The target was an HPr domain-containing protein from Eubacteriales.

Target sequence: MISVKIRIDSVDKVKKFSSIITKENLNCELVEGVYILDAKSIMGIFSLDLTKPIQLNIHSDDKEILNKLQDFIVNE

Starting nanobody sequence: EVQLVESGGGLVQPGRSLTLSCAASGFTSSIKVRGWYRQAPGKQRELVAAINSRMPFYADSVKGRFTISRDNAKNSIYLQMNSLRPEDTALYYCAALDRKGQREYWGQGTQVTVSS

All structures were computer models, and the effects on binding were predicted from them rather than measured.

## Round 1

Val33→Tyr in CDR1 and Asn52→Leu in CDR2 made the starting nanobody bind far worse in the prediction. Val33 had rested against target Met43 and Ser47, while Asn52 had hydrogen-bonded to the backbone of target Phe46. The variant could not be placed reliably. Crowding by tyrosine and leucine's inability to form that bond were both plausible causes.

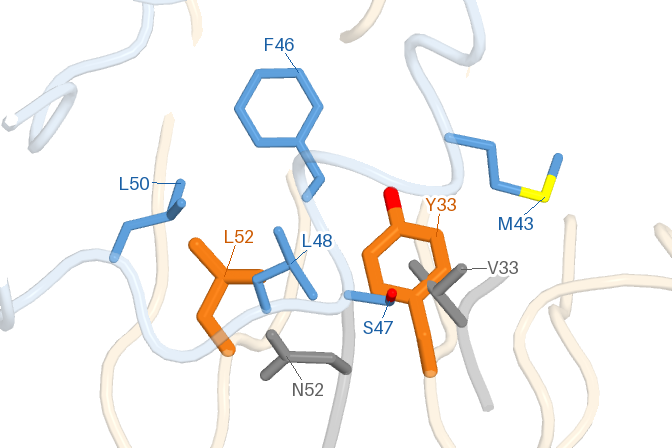
Val33→Tyr and Asn52→Leu are shown near target Met43, Phe46 and Ser47, with old side chains gray, new ones orange and target residues blue. Each close-up shows one of several predicted models, with close polar atoms joined by dashes; the text follows the consensus of the predictions, so the two can differ.

## Round 2

Incorporating Phe57→Lys and Glu104→Val was predicted to reduce affinity sharply. Phe57 in CDR2 had lain against target Phe46 and Leu50, whereas Glu104 in CDR3 had only grazed target Met43. No dependable pose emerged. Putting a charge against hydrophobic side chains may have been costly, but neither change was tested alone.

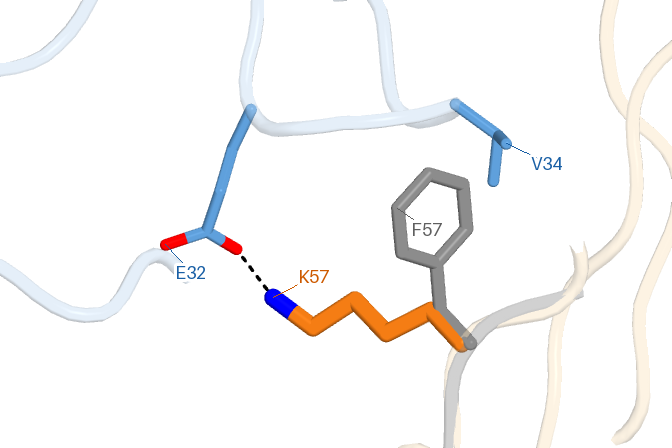
Phe57→Lys is shown with target Glu32 and Val34, the old binder laid onto the new pose.

## Round 3

Val33→Ala, Gly101→Lys and Gln102→Asp together probably made no difference to binding, according to the model. Ala33 kept the contact with target Ser47 and traded Met43 for Phe46. Neither Lys101 nor Asp102 engaged the target steadily, although binder Arg99 settled against target Tyr35. The starting design remained the running best.

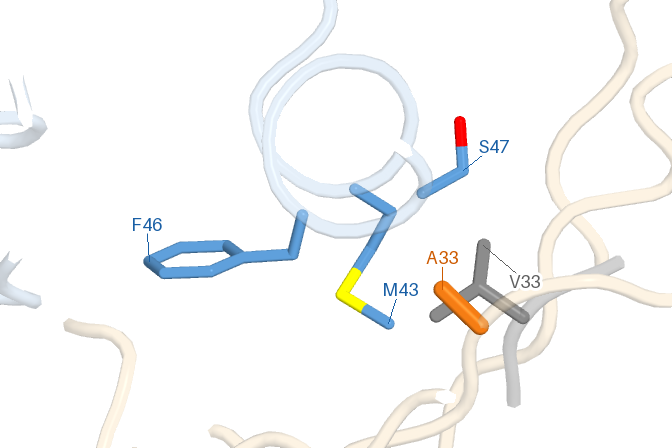
Val33→Ala is shown beside target Met43, Phe46 and Ser47.

## Round 4

For predicted binding, the combination of Lys32→Ser, Phe57→Val and Gly101→Leu was detrimental. Lys32 had touched target Ser47, Phe57 had covered target Phe46 and Leu50, and Gly101 had lacked a steady partner. Shortening two contacting side chains may have removed useful packing, but the new pose was too uncertain to tell.

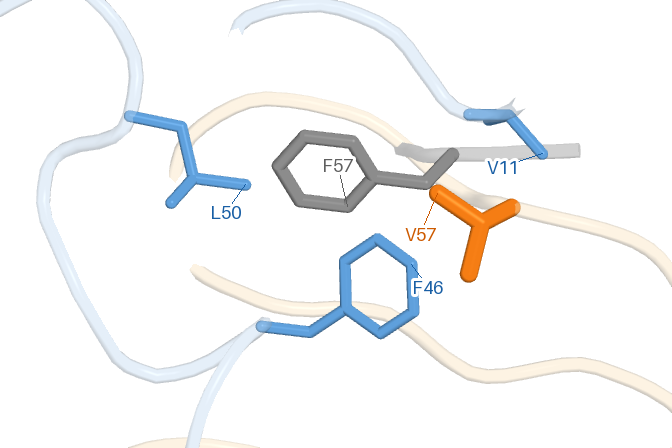
Phe57→Val is shown near target Val11, Phe46 and Leu50.

## Round 5

With Ala50→Val, Asn52→Leu and Arg99→Phe, the nanobody was predicted to bind far worse. Ala50 and Asn52 had both contacted target Phe46, and Arg99 had brushed target Tyr35. As in round 1, a design carrying Leu52 had no trustworthy placement, which suggested, without proving, that the asparagine's hydrogen bond mattered.

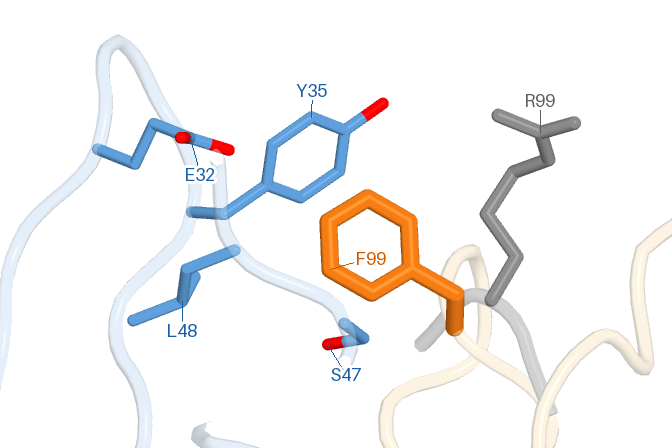
Arg99→Phe is shown with target Glu32, Tyr35, Ser47 and Leu48.

## Round 6

Introducing Leu97→His in CDR3 boosted predicted affinity greatly, and this design became the running best. Leucine had leaned on target Met43. Histidine kept that contact, reached target Gly44 and hydrogen-bonded to target Tyr35 and Ser41. Its flat, polar ring can both pack and form hydrogen bonds, which apparently suited this mixed surface.

Elsewhere, binder Arg54 gained a salt bridge with target Asp49, and binder Arg99 met target Tyr35 and hydrogen-bonded to Ser47. Binder Lys32 lost its contact with that serine.

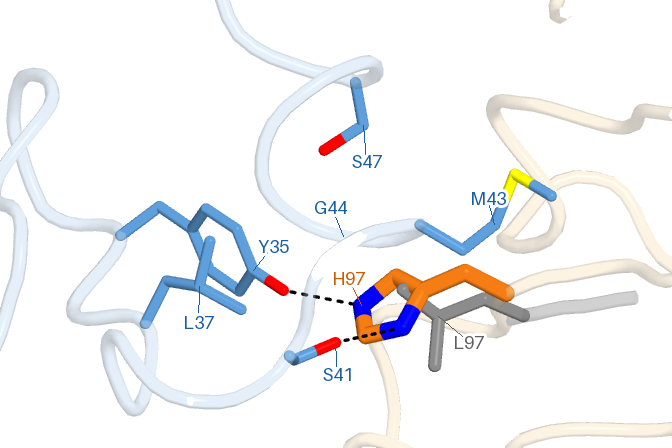
Leu97→His is shown among target Tyr35, Ser41, Met43 and Gly44.

## Round 7

Ala95→Leu, His97→Met and Glu104→Asn probably impaired binding, the model indicated. Leu95 pressed on target Met43, and Met97 still covered target Met43 and Gly44. However, the histidine's hydrogen bonds disappeared, as did one from Glu104 to target Ser41. The pose shifted, and binder Glu46 lost a salt bridge with target Lys15. Hydrophobic packing seemed a poor exchange for these polar contacts.

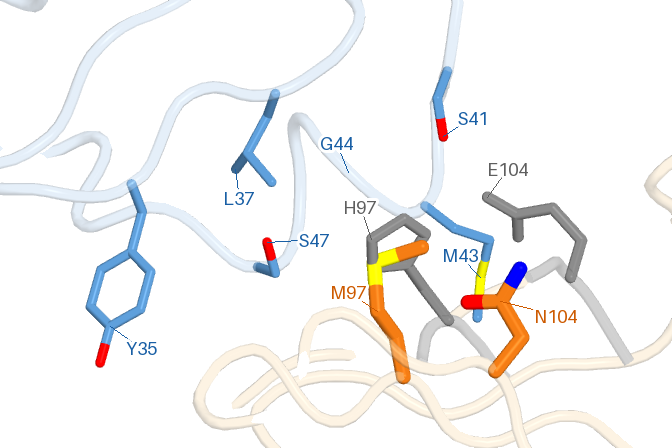
His97→Met and Glu104→Asn are shown with target Tyr35, Ser41, Met43 and Gly44.

## Round 8

As far as modelled binding went, Val33→Ala with Gln102→Asp was beneficial, and both joined His97 in the running best. Ala33 let go of target Met43 but stayed against Phe46 and Ser47. Asp102 retained the glutamine's contact with target Leu37 and its hydrogen bond to the Asp38 backbone, losing the one to Ile36.

The pose shifted, moving framework Leu47 from target Val11 and Phe46 onto Ile42 and Met43, and returning binder Lys32 to target Ser47. This reseating may explain the gain. The same pair had brought no benefit in round 3, with Lys101 present and His97 absent, so context seemed to matter.

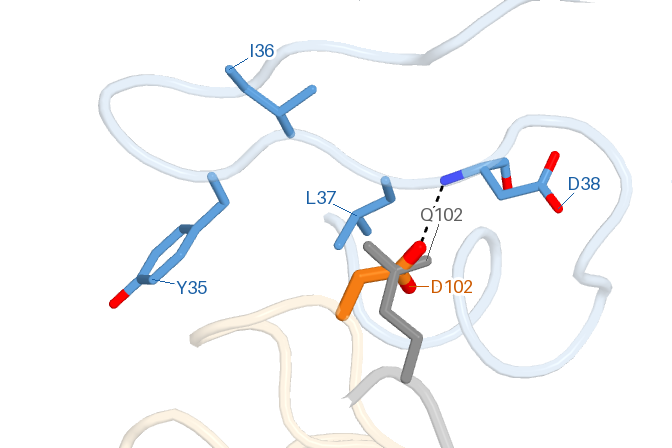
Gln102→Asp is shown beside target Ile36, Leu37 and Asp38.

## Round 9

Lys32→Arg left the nanobody's predicted binding about the same and was not kept. Arginine lay against target Ser47 just as lysine had. One long, positive CDR1 side chain replaced another without finding a new partner.

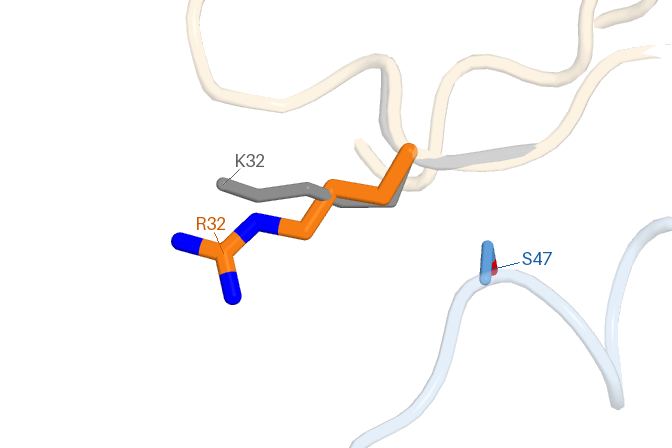
Lys32→Arg is shown next to target Ser47.

## Round 10

Incorporating Lys32→Arg, Phe57→Asp and Arg99→Ile lowered computed affinity. Arg32 took over the salt bridge from Arg99 to target Glu32 and hydrogen-bonded to the backbone of target Ser47. Ile99 kept the packing against target Tyr35, Leu37 and Ser47 and added Leu48. Asp57 paired with target Lys15, but gave up target Ile42 and put a charge beside target Val11 and Phe46. That mismatch may have outweighed the new contacts.

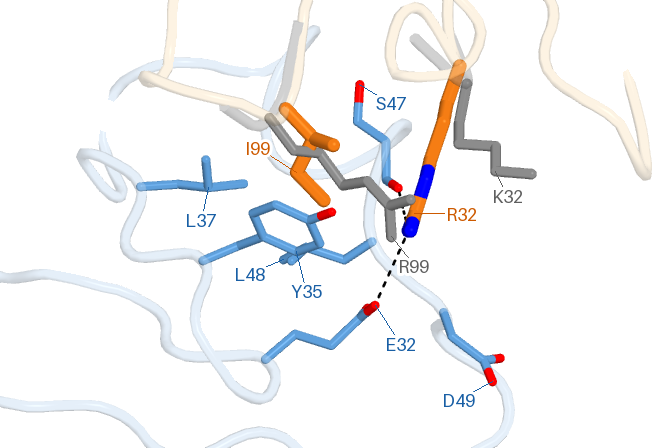
Arg99→Ile and Lys32→Arg are shown with target Glu32, Tyr35, Leu37, Ser47 and Leu48.

## Round 11

Arg34→Met, Pro56→Thr and His97→Gly probably weakened binding, judging by the prediction. Binder positions 34 and 56 stayed at the fringe of the interface. His97 had covered target Met43 and Gly44, whereas glycine, with no side chain, only skimmed target Ser47. Losing the ring was the likeliest cause, though binder Arg99 and Asp102 also came away from target Leu37.

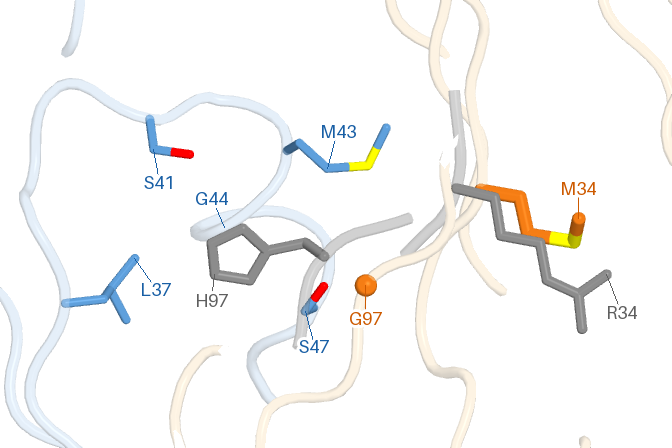
His97→Gly and Arg34→Met are shown near target Met43, Gly44 and Ser47.

## Round 12

In terms of predicted binding, Arg34→Phe, Phe57→Leu and Ala96→Leu were together highly detrimental. Leu57 preserved the contacts with target Lys15, Ile42 and Phe46 and added Val11. Binder positions 34 and 96 hardly reached target Met43 before or after. The contacts did not explain so large a drop.

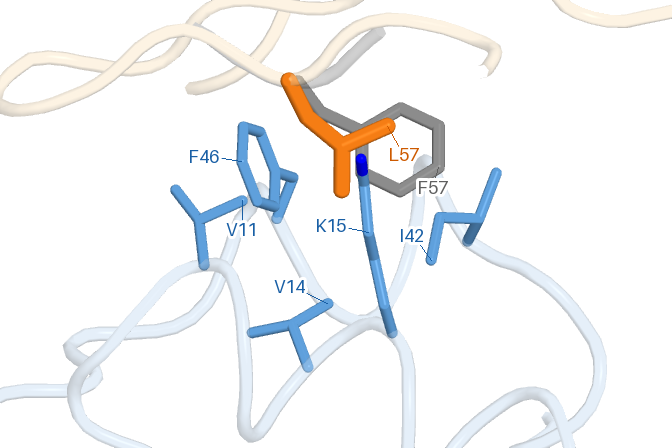
Phe57→Leu is shown among target Val11, Lys15, Ile42 and Phe46.

## Round 13

Ala50→Ser and Arg54→His, both in CDR2, made the modelled nanobody bind worse. Ser50 sat more firmly against target Phe46, and His54 contacted target Asp49 where arginine had touched Thr51. The pose shifted, separating binder Lys32, Ala33 and Leu47 from target Ser47, Phe46 and Ile42, respectively. New contacts, including those with target Leu48 and Leu50, apparently did not compensate.

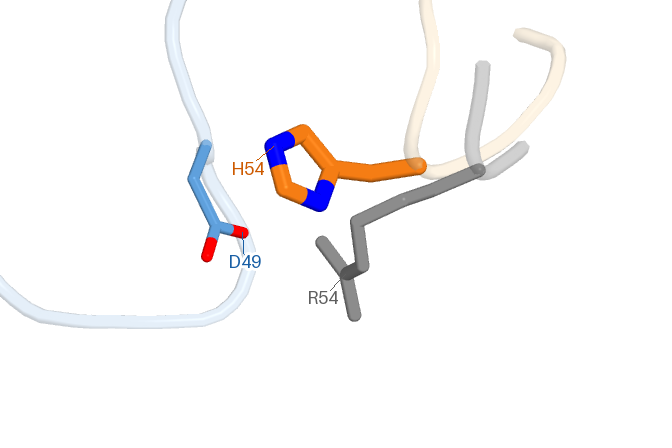
Arg54→His is shown with target Asp49, the old binder laid onto the new pose.

## Round 14

Adding Arg34→Leu, Ile51→Leu and Pro56→Met did not appreciably alter predicted affinity. All three positions remained marginal, with 34 near target Met43 and the others near target Phe46. Binder Met55 reached target Leu50 and binder His97 hydrogen-bonded to target Ser47, without evident benefit. The round 8 design stayed the running best.

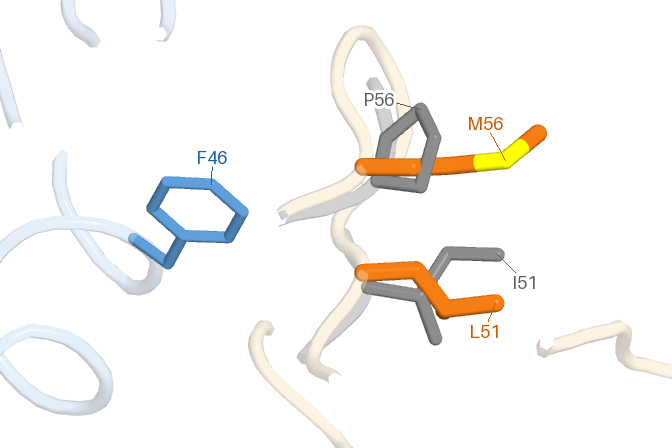
Pro56→Met and Ile51→Leu are shown near target Phe46.

## Round 15

Asn52→Ser with Asp102→Ala probably impaired binding severely, going by the model. Ser52 preserved both the packing and the backbone hydrogen bond at target Phe46. Ala102 still touched target Leu37 but lost the bond to the Asp38 backbone, and binder Arg99 slipped off that leucine. The visible losses pointed toward position 102, although a cost from the shorter serine could not be excluded.

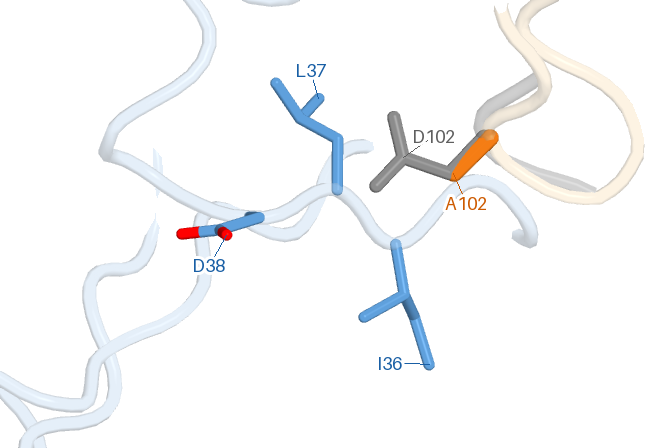
Asp102→Ala is shown beside target Ile36, Leu37 and Asp38.

## Round 16

As for computed binding, Lys32→Glu, Ala50→Ser and Arg54→Tyr were strongly detrimental as a set. Glu32 of the binder stayed on target Ser47, Ser50 met target Phe46, and Tyr54 lay against target Leu48 and Asp49 instead of Thr51. The pose shifted much as in round 13, taking framework Leu47 off target Ile42 and Met43. The new negative charge may also have been repelled by the target's own Glu32.

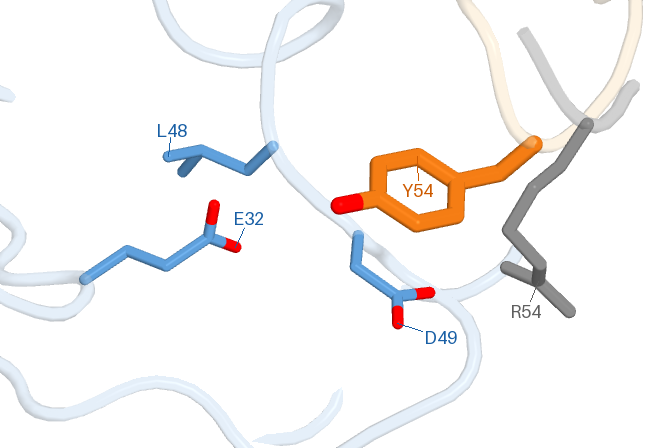
Arg54→Tyr is shown with target Glu32, Leu48 and Asp49, the old binder laid onto the new pose.

## Round 17

Arg34→Tyr, Asn52→Met and Arg54→Glu gave a nanobody expected to bind far worse. Arg34 had grazed target Met43, Asn52 had held the backbone of target Phe46, and Arg54 had touched target Thr51. With no reliable pose, explanations remained tentative: methionine was unlikely to replace the hydrogen bond, and glutamate may have been repelled by target Asp49.

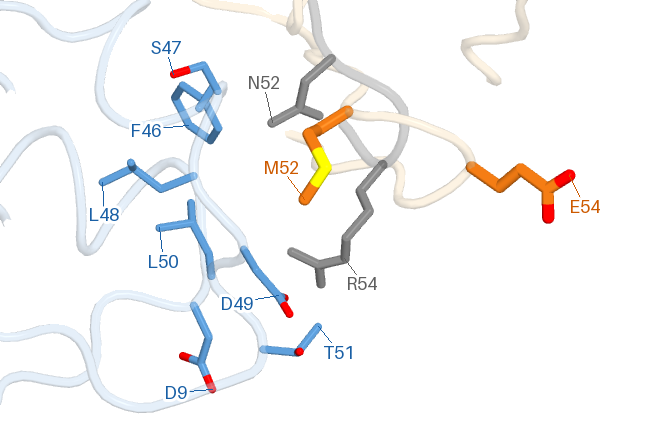
Asn52→Met and Arg54→Glu are shown near target Phe46, Asp49 and Thr51.

## Round 18

Incorporating Lys32→Arg, Pro56→Thr and Arg99→Ile raised predicted affinity and gave a new running best. Ile99 gave up the salt bridge with target Glu32 but extended the packing on target Tyr35, Leu37 and Ser47 to Leu48. Arg32 supplied that bridge instead and hydrogen-bonded to the backbone of target Ser47. Thr56 stayed peripheral, while binder Phe57 gained target Val11 and binder His97 hydrogen-bonded to target Ser47.

Arg32 alone had been neutral, so it may have needed Arg99 to vacate the target glutamate. Round 10 had also carried Arg32 and Ile99, which implicated Asp57 in that decline, though Thr56 might have helped here.

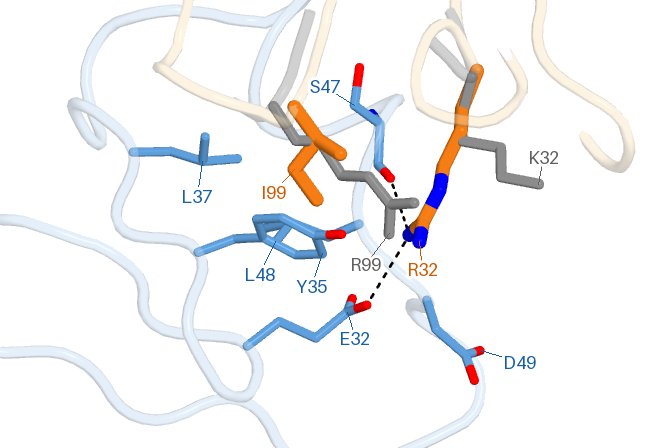
Arg99→Ile and Lys32→Arg are shown among target Glu32, Tyr35, Leu37, Ser47 and Leu48.

## The overall best

The round 18 design was the best overall, with a confidently modelled interface and far better predicted binding than the start. It carried Lys32→Arg, Val33→Ala, Pro56→Thr, Leu97→His, Arg99→Ile and Gln102→Asp.

Final sequence: EVQLVESGGGLVQPGRSLTLSCAASGFTSSIRARGWYRQAPGKQRELVAAINSRMTFYADSVKGRFTISRDNAKNSIYLQMNSLRPEDTALYYCAAHDIKGDREYWGQGTQVTVSS

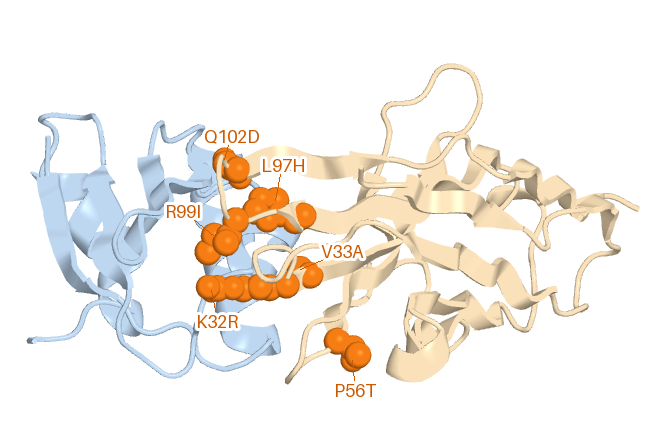
The whole final complex is shown with the target pale blue, the binder pale orange and the side chains that differ from the start as orange spheres.

## What the predictions favored

The predictions favored a binder that covered the target helix bearing Ile42, Met43, Phe46 and Ser47. On the binder, this meant an aromatic Phe57, small alanines at 33 and 50, and hydrophobic support from Met55 and framework Tyr37 and Leu47. His97, able both to pack and to hydrogen-bond, had the clearest evidence, since it produced a large predicted gain alone.

Around that core, the favored binder reached the target backbone with polar side chains: Asn52 to target Phe46, Asp102 to target Asp38, and Arg32 to target Ser47. Arg32 also paired with target Glu32 when hydrophobic Ile99 covered target Tyr35, Leu37 and Leu48.

The predictions disfavored designs that replaced binder Asn52, Arg54, Phe57 or His97, or that carried glutamate at 32, tyrosine at 33, serine or valine at 50, or alanine at 102. Those changes all came in combinations, so their individual costs remained uncertain.